The target is a ubiquitin-conjugating enzyme E2 D2B-like protein from Frankliniella. Its binding site runs along the N-terminal helix and onto the neighbouring strands and loops.

Target sequence: MANIADRRLRIEMAQMATSPLPYARAKPREENIRIWDASVMGPVGSPYEGGKFNFTMTFYSDYPSRAPKVTFKTKIYHCNINPIGNVCLNILKMQADGGSWSSGMGVNSILLSMHQLLGEPNPDDPLVRSISQMYKKKRDEHDRIARRWTEEFAMGKATQK

Starting design, an 89-residue minibinder: QSPKGKGINKGLSGEEIAENLKKAKIIQKIMQKLYKEFQKLDKREYELEQSPKAKDPETQKEMKALNKATYKLVMTLVKLSEIKEDLES

Structure prediction before any mutation:
Amino acid sequence: MANIADRRLRIEMAQMATSPLPYARAKPREENIRIWDASVMGPVGSPYEGGKFNFTMTFYSDYPSRAPKVTFKTKIYHCNINPIGNVCLNILKMQADGGSWSSGMGVNSILLSMHQLLGEPNPDDPLVRSISQMYKKKRDEHDRIARRWTEEFAMGKATQK
Amino acid sequence: QSPKGKGINKGLSGEEIAENLKKAKIIQKIMQKLYKEFQKLDKREYELEQSPKAKDPETQKEMKALNKATYKLVMTLVKLSEIKEDLES
């Protein structure tokens, strides 16, 4: 019998293969449809512009009832993404935890929200408080650091875990 | 543009790039046909799952065959998408 999560992920994979987003890609790993490798481009006009930012999504057996776990892979200077790859993003939280995940959402919703998060950080709900304070108080300095990290870690060098 | 980085068209002649883009258009048309077939088979599988006869042995056999066929179509679509993206990059 087909698992509900696996069927849903096949549908999303087929949709994305035939109608890819201009700013993001995601696909399952060959032997595990529940683990996807994804990337988003840095938004135009942001200090992340020109960067390619990789992350993984791990889907539970009751997907889409639960949001997937997202682990950021590319090193980034961003107040909502910490060095071990945790991402603070409201769509990834269940409603019981104050988030906005709903079962009508999927991979495209996550890719869109991640792309928007890069261009519009949420400094009032940070994972890295020192970066959020830089963002609020010294925006030009924040952006210079973020651009330098984008050039160093997100533009054609090998991405590390 | 593409999250994948450098493309295979870099360093090619304009004529070689035009040929690669023509191949990509052919692949897109094939993918559209395969996607329609995937949707048809996926819908049939779902209808059988919701049927009062879902537990019947014959229905289970058809559902298993549809599950295998839809998975193969999806993997083919992914492979074609990667080839198409390379030809366009």
């Amino acid at each position: 019998m087909a698992n509900i999560a696996d069927r849903r992920l096949r549908i999303e994979m087929a949709q994305m293969a035939t109608s890819p987003l201009p700013y993001a890609r995601a696909k399952p790993r060959e032997e595990n449809i529940r683990i996807w490798d994804a990337s988003v481009m840095g938004p135009v006009g942001s200090p992340y512009e020109g960067g390619k930012f990789n992350f993984t999504m791990t889907f539970y057996s009751d997907y889409p009832s639960r949001a997937p776990k997202v682990t950021f892979k590319t090193k980034i200077y961003h107040c909502n993404i910490n060095p071990i790859g945790n991402v603070c993003l409201n769509i990834l939280k269940m409603q019981a935890d104050g988030g906005s995940w709903s079962s009508g959402m999927g991979v495209n919703s996550i890719l869109l929200s991640m792309h928007q998060l890069l261009g519009e950080p949420n400094p009032d709900d940070p994972l890295v408080r020192s970066i959020s304070q830089m963002y609020k108080k010294k925006r030009d300095e924040h952006d210079r650091i973020a651009r330098r990290w984008t050039e160093e870690f997100a533009m054609g060098k090998a991405t590390q875990k | 543009q593409s999250p994948k980085g450098k493309g295979i068209n870099k360093g090619l002649s304009g004529e070689e790039i035009a040929e690669n883009l023509k191949k990509a258009k052919i692949i897109q048309k094939i993918m559209q046909k395969l996607y329609k077939e995937f949707q048809k088979l996926d819908k049939r599988e779902y209808e059988l799952e919701q049927s009062p006869k879902a537990k019947d042995p014959e229905t289970q056999k058809e559902m298993k065959a549809l599950n295998k066929a839809t998975y193969k179509l999806v993997m083919t679509l992914v492979k074609l998408s990667e080839i198409k993206e390379d030809l366009e990059s």

Two binder helices lie against the target helix. From the first, Met31, Tyr35 and Phe38 cover target Ile11, Ala14, Gln15 and Thr18, while Asp42 pairs with target Arg7. From the second, Val74, Leu77 and Val78 supply nonpolar packing, while Glu82 and Glu85 pair with target Lys27 and Arg25. The binder's N-terminal loop reaches the target's strands.

All structures and effects on binding here are computed, not measured, and reflect how a predictive model judges the interface. Each mutant changes the binder and is compared with the running best, initially the starting design.

Is this binder improved by p.Gln60Leu/p.Ser81Val?

Result: It appears not; predicted binding worsens. In the binder's second helix, Leu60 loses the glutamine's faint contact with target Met1. Val81 still rests on target Ala17 but lacks the serine's hydrogen bond to that residue's backbone, and binder Met31 now meets Ala17 too. Because the changes come together, neither can be assigned the loss.

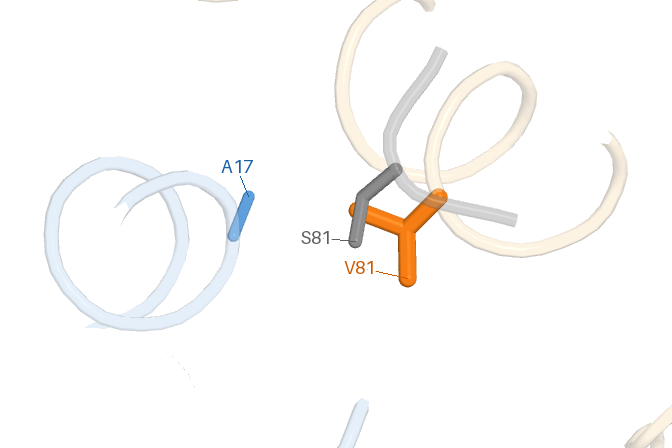
The p.Ser81Val change beside target Ala17, with the old side chain gray, the new one orange and the target blue. Throughout, dashed lines are the polar contacts of just the one model drawn; a bond that most other predictions lack is treated as absent in the text.

Would the p.Gln1Glu/p.Asp42Pro mutant be preferred over the running best for engaging the target?

Result: No; neither is predicted to bind better. The binder's first residue stops grazing target Met41. In the first helix, Pro42 touches target Arg7 and Ile11 but cannot keep the aspartate's salt bridge to Arg7. Binder Glu45 and Glu49 pair with that arginine instead, which may offset both this loss and some lost packing elsewhere.

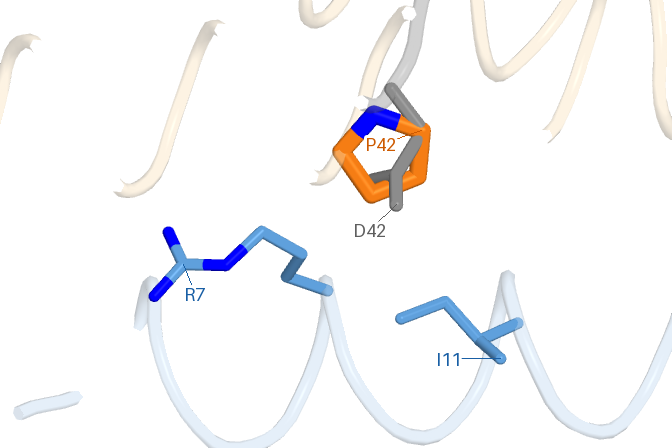
The p.Asp42Pro change with target Arg7 and Ile11.

Does p.Lys4Gln make this design a weaker binder of the target?

Result: No, computed binding is essentially unchanged. Lys4, in the binder's N-terminal loop, only brushes target Lys52, and glutamine finds no lasting partner. Neither polar side chain seems to contribute much.

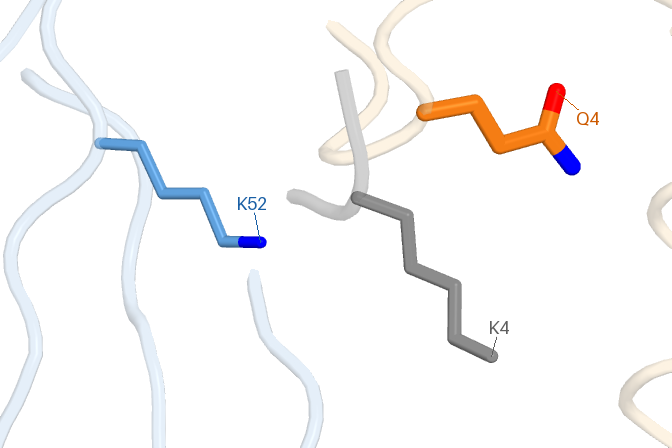
The p.Lys4Gln change with target Lys52.

Would p.Pro3Asp make the binder better?

Result: Probably not; the prediction looks unchanged. Binder Pro3 lies against target Ala24, Arg25, Met41 and Lys52, with a backbone hydrogen bond to the last. Aspartate holds none of these, so the contacts do not explain why the mutant fares as well.

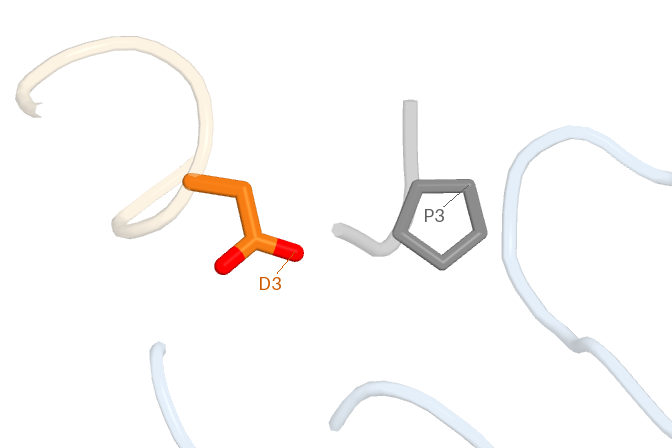
The p.Pro3Asp change, with the old binder laid onto the new pose and no target residue near enough to draw.

Good or bad for binding: p.Pro3Gln/p.Met75Thr?

Result: Neither, by prediction. Binder Gln3 also gives up the proline's hold on the strands, while position 75 in the second helix has no stable target contact before or after. Binder Ser81 loses its hydrogen bond to target Ala17, suggesting that this bond is dispensable.

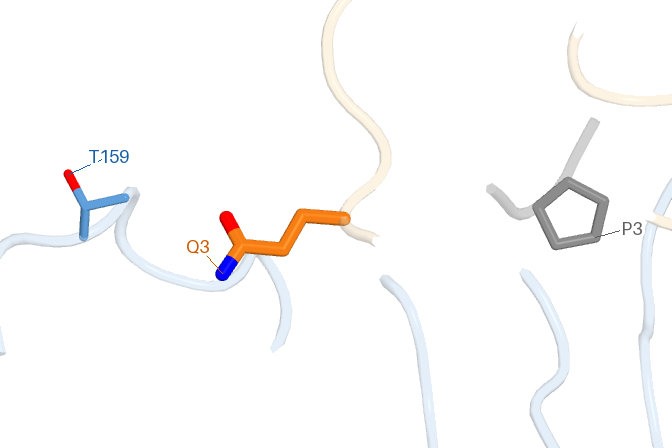
The p.Pro3Gln change with target Thr159, the old binder laid onto the new pose.

Is this binder improved by p.Glu82Gln?

Result: It appears not; modelled binding stays about the same. Glu82 in the binder's second helix lies against target Lys27 and forms a salt bridge with it, whereas neutral glutamine hardly reaches it. The pair may be worth little because water competes for both charges.

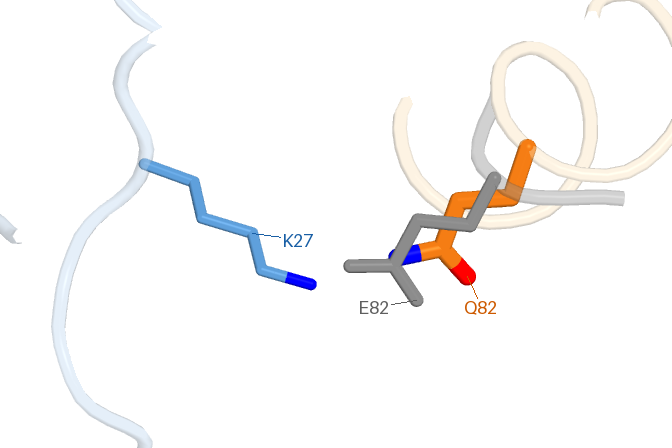
The p.Glu82Gln change with target Lys27.

Would the p.Gln60Ile mutant be preferred over the running best?

Result: No; the two are expected to bind about equally. Binder Gln60 only skims target Met1, and isoleucine makes no persistent contact, so its nonpolar surface apparently has nothing to cover.

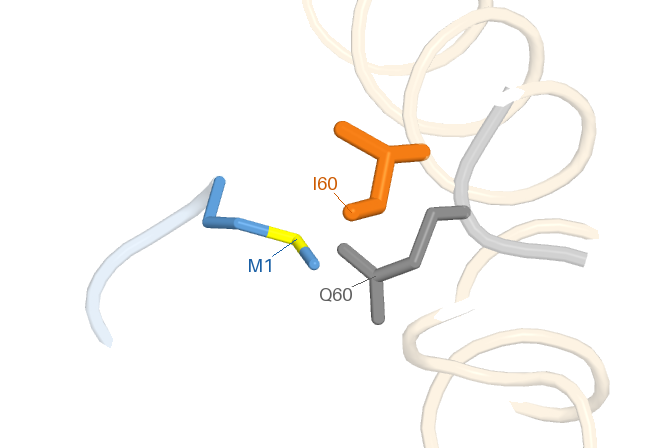
The p.Gln60Ile change with target Met1.

Does p.Tyr35Gln weaken binding to the target?

Result: Yes, binding is predicted to be weaker. Tyr35 in the binder's first helix spans target Ala14, Gln15 and Thr18, while glutamine reaches only Thr18. Binder Glu82 also stops packing against target Lys27. A polar amide may be poorly suited to this partly nonpolar patch, since shielding it from water is costly without a hydrogen bond in return.

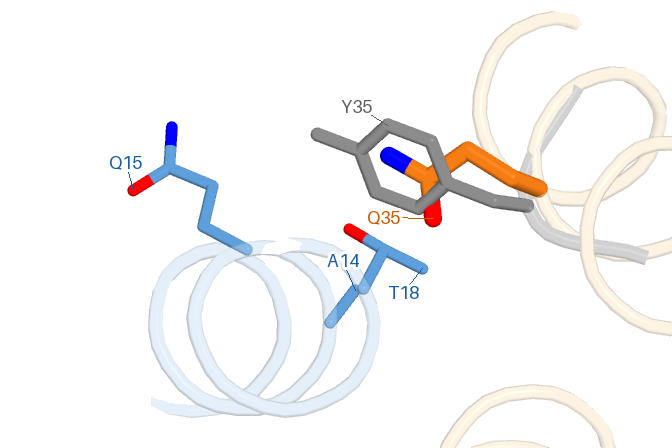
The p.Tyr35Gln change with target Ala14, Gln15 and Thr18.

Would p.Gln60Val make the binder better?

Result: Probably not; computed binding looks unchanged. Like isoleucine, valine loses the slight touch on target Met1, while binder Val74 gains contact with target Ala14. Tolerance of two nonpolar residues at position 60 casts suspicion on p.Ser81Val in the first mutant, though that change is not tested alone.

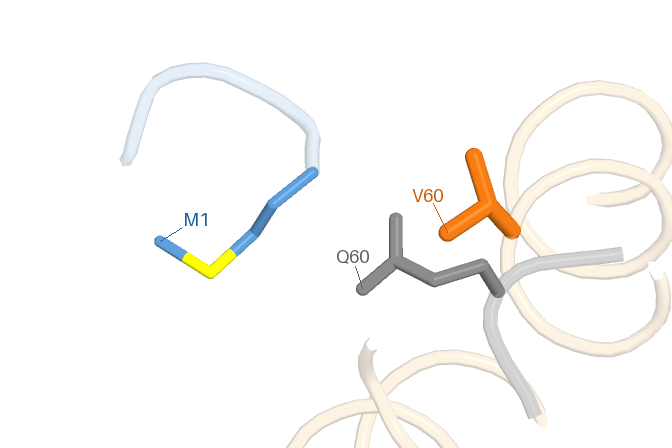
The p.Gln60Val change with target Met1.

Good or bad for binding: p.Tyr35Leu?

Result: Neither good nor bad in the model. Binder Leu35 keeps target Thr18 and loses Ala14 and Gln15, just as glutamine does. Those lost contacts alone therefore cannot explain the glutamine result, and side-chain polarity is a plausible difference.

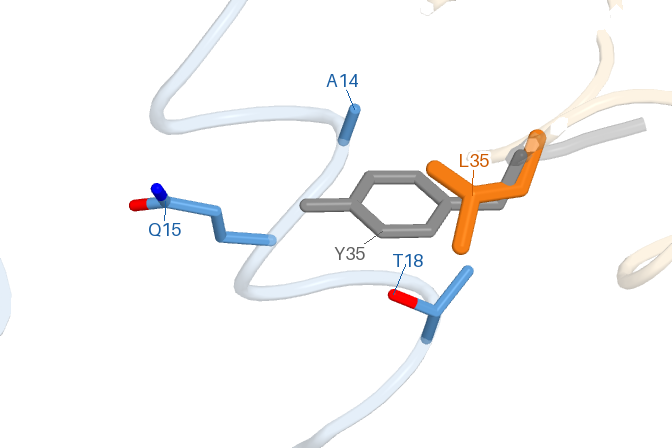
The p.Tyr35Leu change with target Ala14, Gln15 and Thr18.

Is this binder improved by p.Lys55Val?

Result: It appears not; predicted binding holds level. Position 55 lies in the loop between the binder's two contacting helices, and neither lysine nor valine engages the target consistently. The starting design remains the running best.

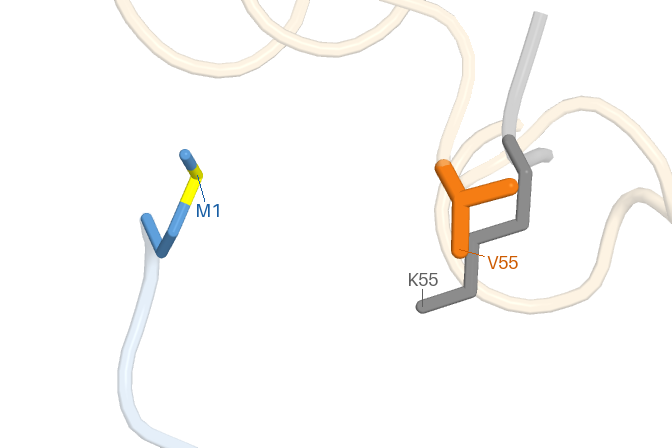
The p.Lys55Val change with target Met1.

Would the p.Lys4Phe mutant be preferred over the running best for engaging the target?

Result: Yes, it is predicted to bind far better. Where the binder's lysine merely grazes target Lys52, phenylalanine settles against target Tyr23, Ala24, Arg25, Ser39, Met41 and Lys52. The ring probably covers nonpolar surface on and beside the strands, including the hydrocarbon stems of the charged residues, which neither lysine nor glutamine exploits. The gain comes despite loss of the hydrogen bond from binder Ser81 to target Ala17. This mutant becomes the running best.

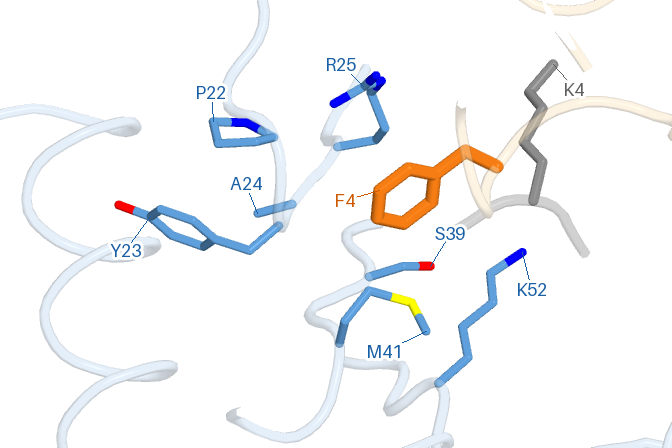
The p.Lys4Phe change with target Pro22, Tyr23, Ala24, Arg25, Ser39, Met41 and Lys52.

Does p.Thr70Ile make this design a weaker binder?

Result: No, modelled binding is about the same. Thr70 in the binder's second helix hydrogen-bonds to target Arg10. Isoleucine lies against that arginine instead, while binder Tyr71 loses contact with it. The new packing may roughly repay what is lost, and threonine stays.

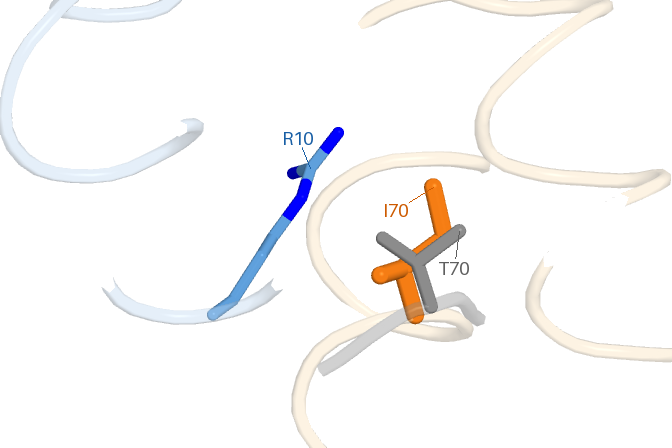
The p.Thr70Ile change with target Arg10.

Would p.Val74Ala make the binder better?

Result: Probably, yes; predicted binding improves. Val74 in the binder's second helix touches target Arg10 and Met13. Alanine keeps only Met13, but neighbouring binder Met75 now reaches that methionine too. The smaller side chain may let the helices fit together more comfortably. The change joins p.Lys4Phe in the running best.

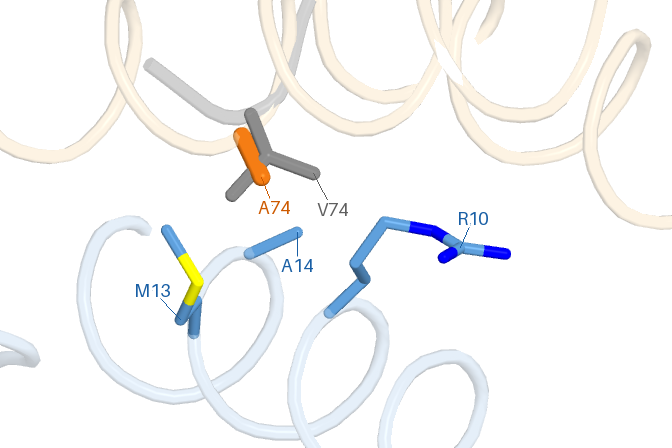
The p.Val74Ala change with target Arg10, Met13 and Ala14.

Good or bad for binding: p.Tyr35Ala?

Result: Neither, as computed. Alanine gives up the tyrosine's packing across target Ala14, Gln15 and Thr18, leaving a faint touch on Thr18, while binder Met31 gains contact with target Ala17. The ring seems unnecessary in this background, consistent with polarity being the trouble with glutamine. The running best keeps Tyr35.

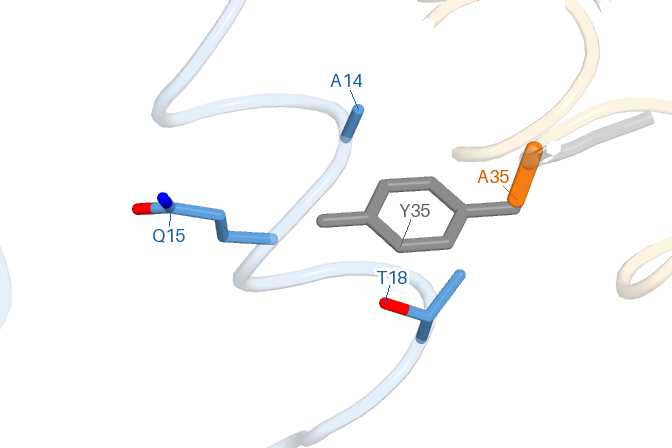
The p.Tyr35Ala change with target Ala14, Gln15 and Thr18.

Is this binder improved by p.Asn67Ala/p.Glu85Asp?

Result: It appears so; binding is predicted to strengthen. Both changes lie in the binder's second helix. Asn67 only brushes target Arg10 in the running best, and alanine lightly touches target Met1, Ala2 and Arg10. Binder Asp85 preserves the salt bridge to target Arg25 with a shorter side chain. Elsewhere, binder Gln28 gains a hydrogen bond to the backbone of target Thr18, binder Met31 meets target Ala17, and binder Phe4 loses target Lys52. A small shift in seating may be responsible, but neither change can be credited alone. Both are carried forward.

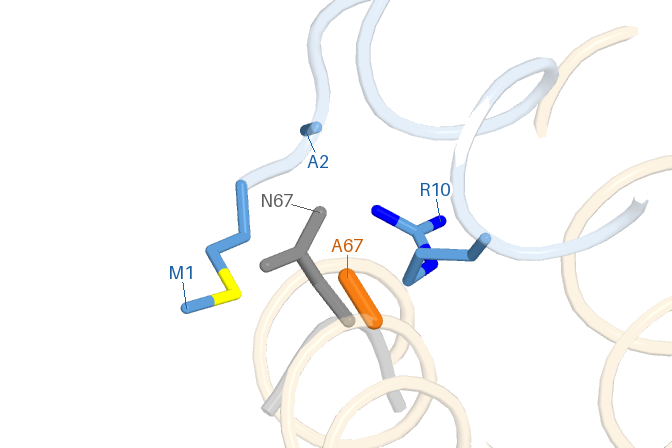
The p.Asn67Ala change with target Met1, Ala2 and Arg10.

The best design overall is p.Lys4Phe/p.Asn67Ala/p.Val74Ala/p.Glu85Asp. It is predicted to bind far better than the start, and its interface is modelled with confidence.

Final sequence: QSPFGKGINKGLSGEEIAENLKKAKIIQKIMQKLYKEFQKLDKREYELEQSPKAKDPETQKEMKALAKATYKLAMTLVKLSEIKDDLES

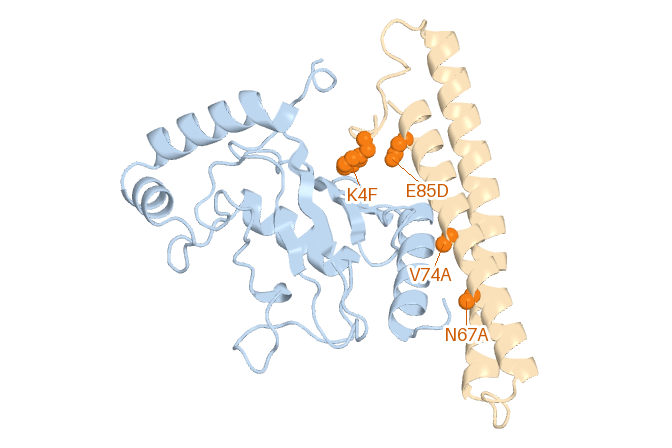
The whole final complex, with the target pale blue, the binder pale orange and side chains that differ from the start as orange spheres.

For this target, the predictions favor above all an aromatic ring at binder position 4, lying on the patch around target Tyr23, Ala24 and Met41. They also favor a small side chain at binder position 74, facing target Met13, and the combination of binder Ala67 and Asp85. Around these, binder Met31, Phe38, Tyr71, Met75, Leu77 and Val78 form a largely nonpolar face against the target helix.

Acidic binder residues 42, 45, 82 and 85 meet target Arg7, Arg10, Lys27 and Arg25 respectively, although the bridge at 82 appears expendable and the one at 42 replaceable. Binder position 35 accepts tyrosine, leucine or alanine in the backgrounds tried, and nonpolar replacements at 55, 60 and 70 bring no predicted gain. The predictions argue against glutamine at 35, against combining Leu60 with Val81, and against leaving lysine or glutamine at position 4, where a ring can reach the strands.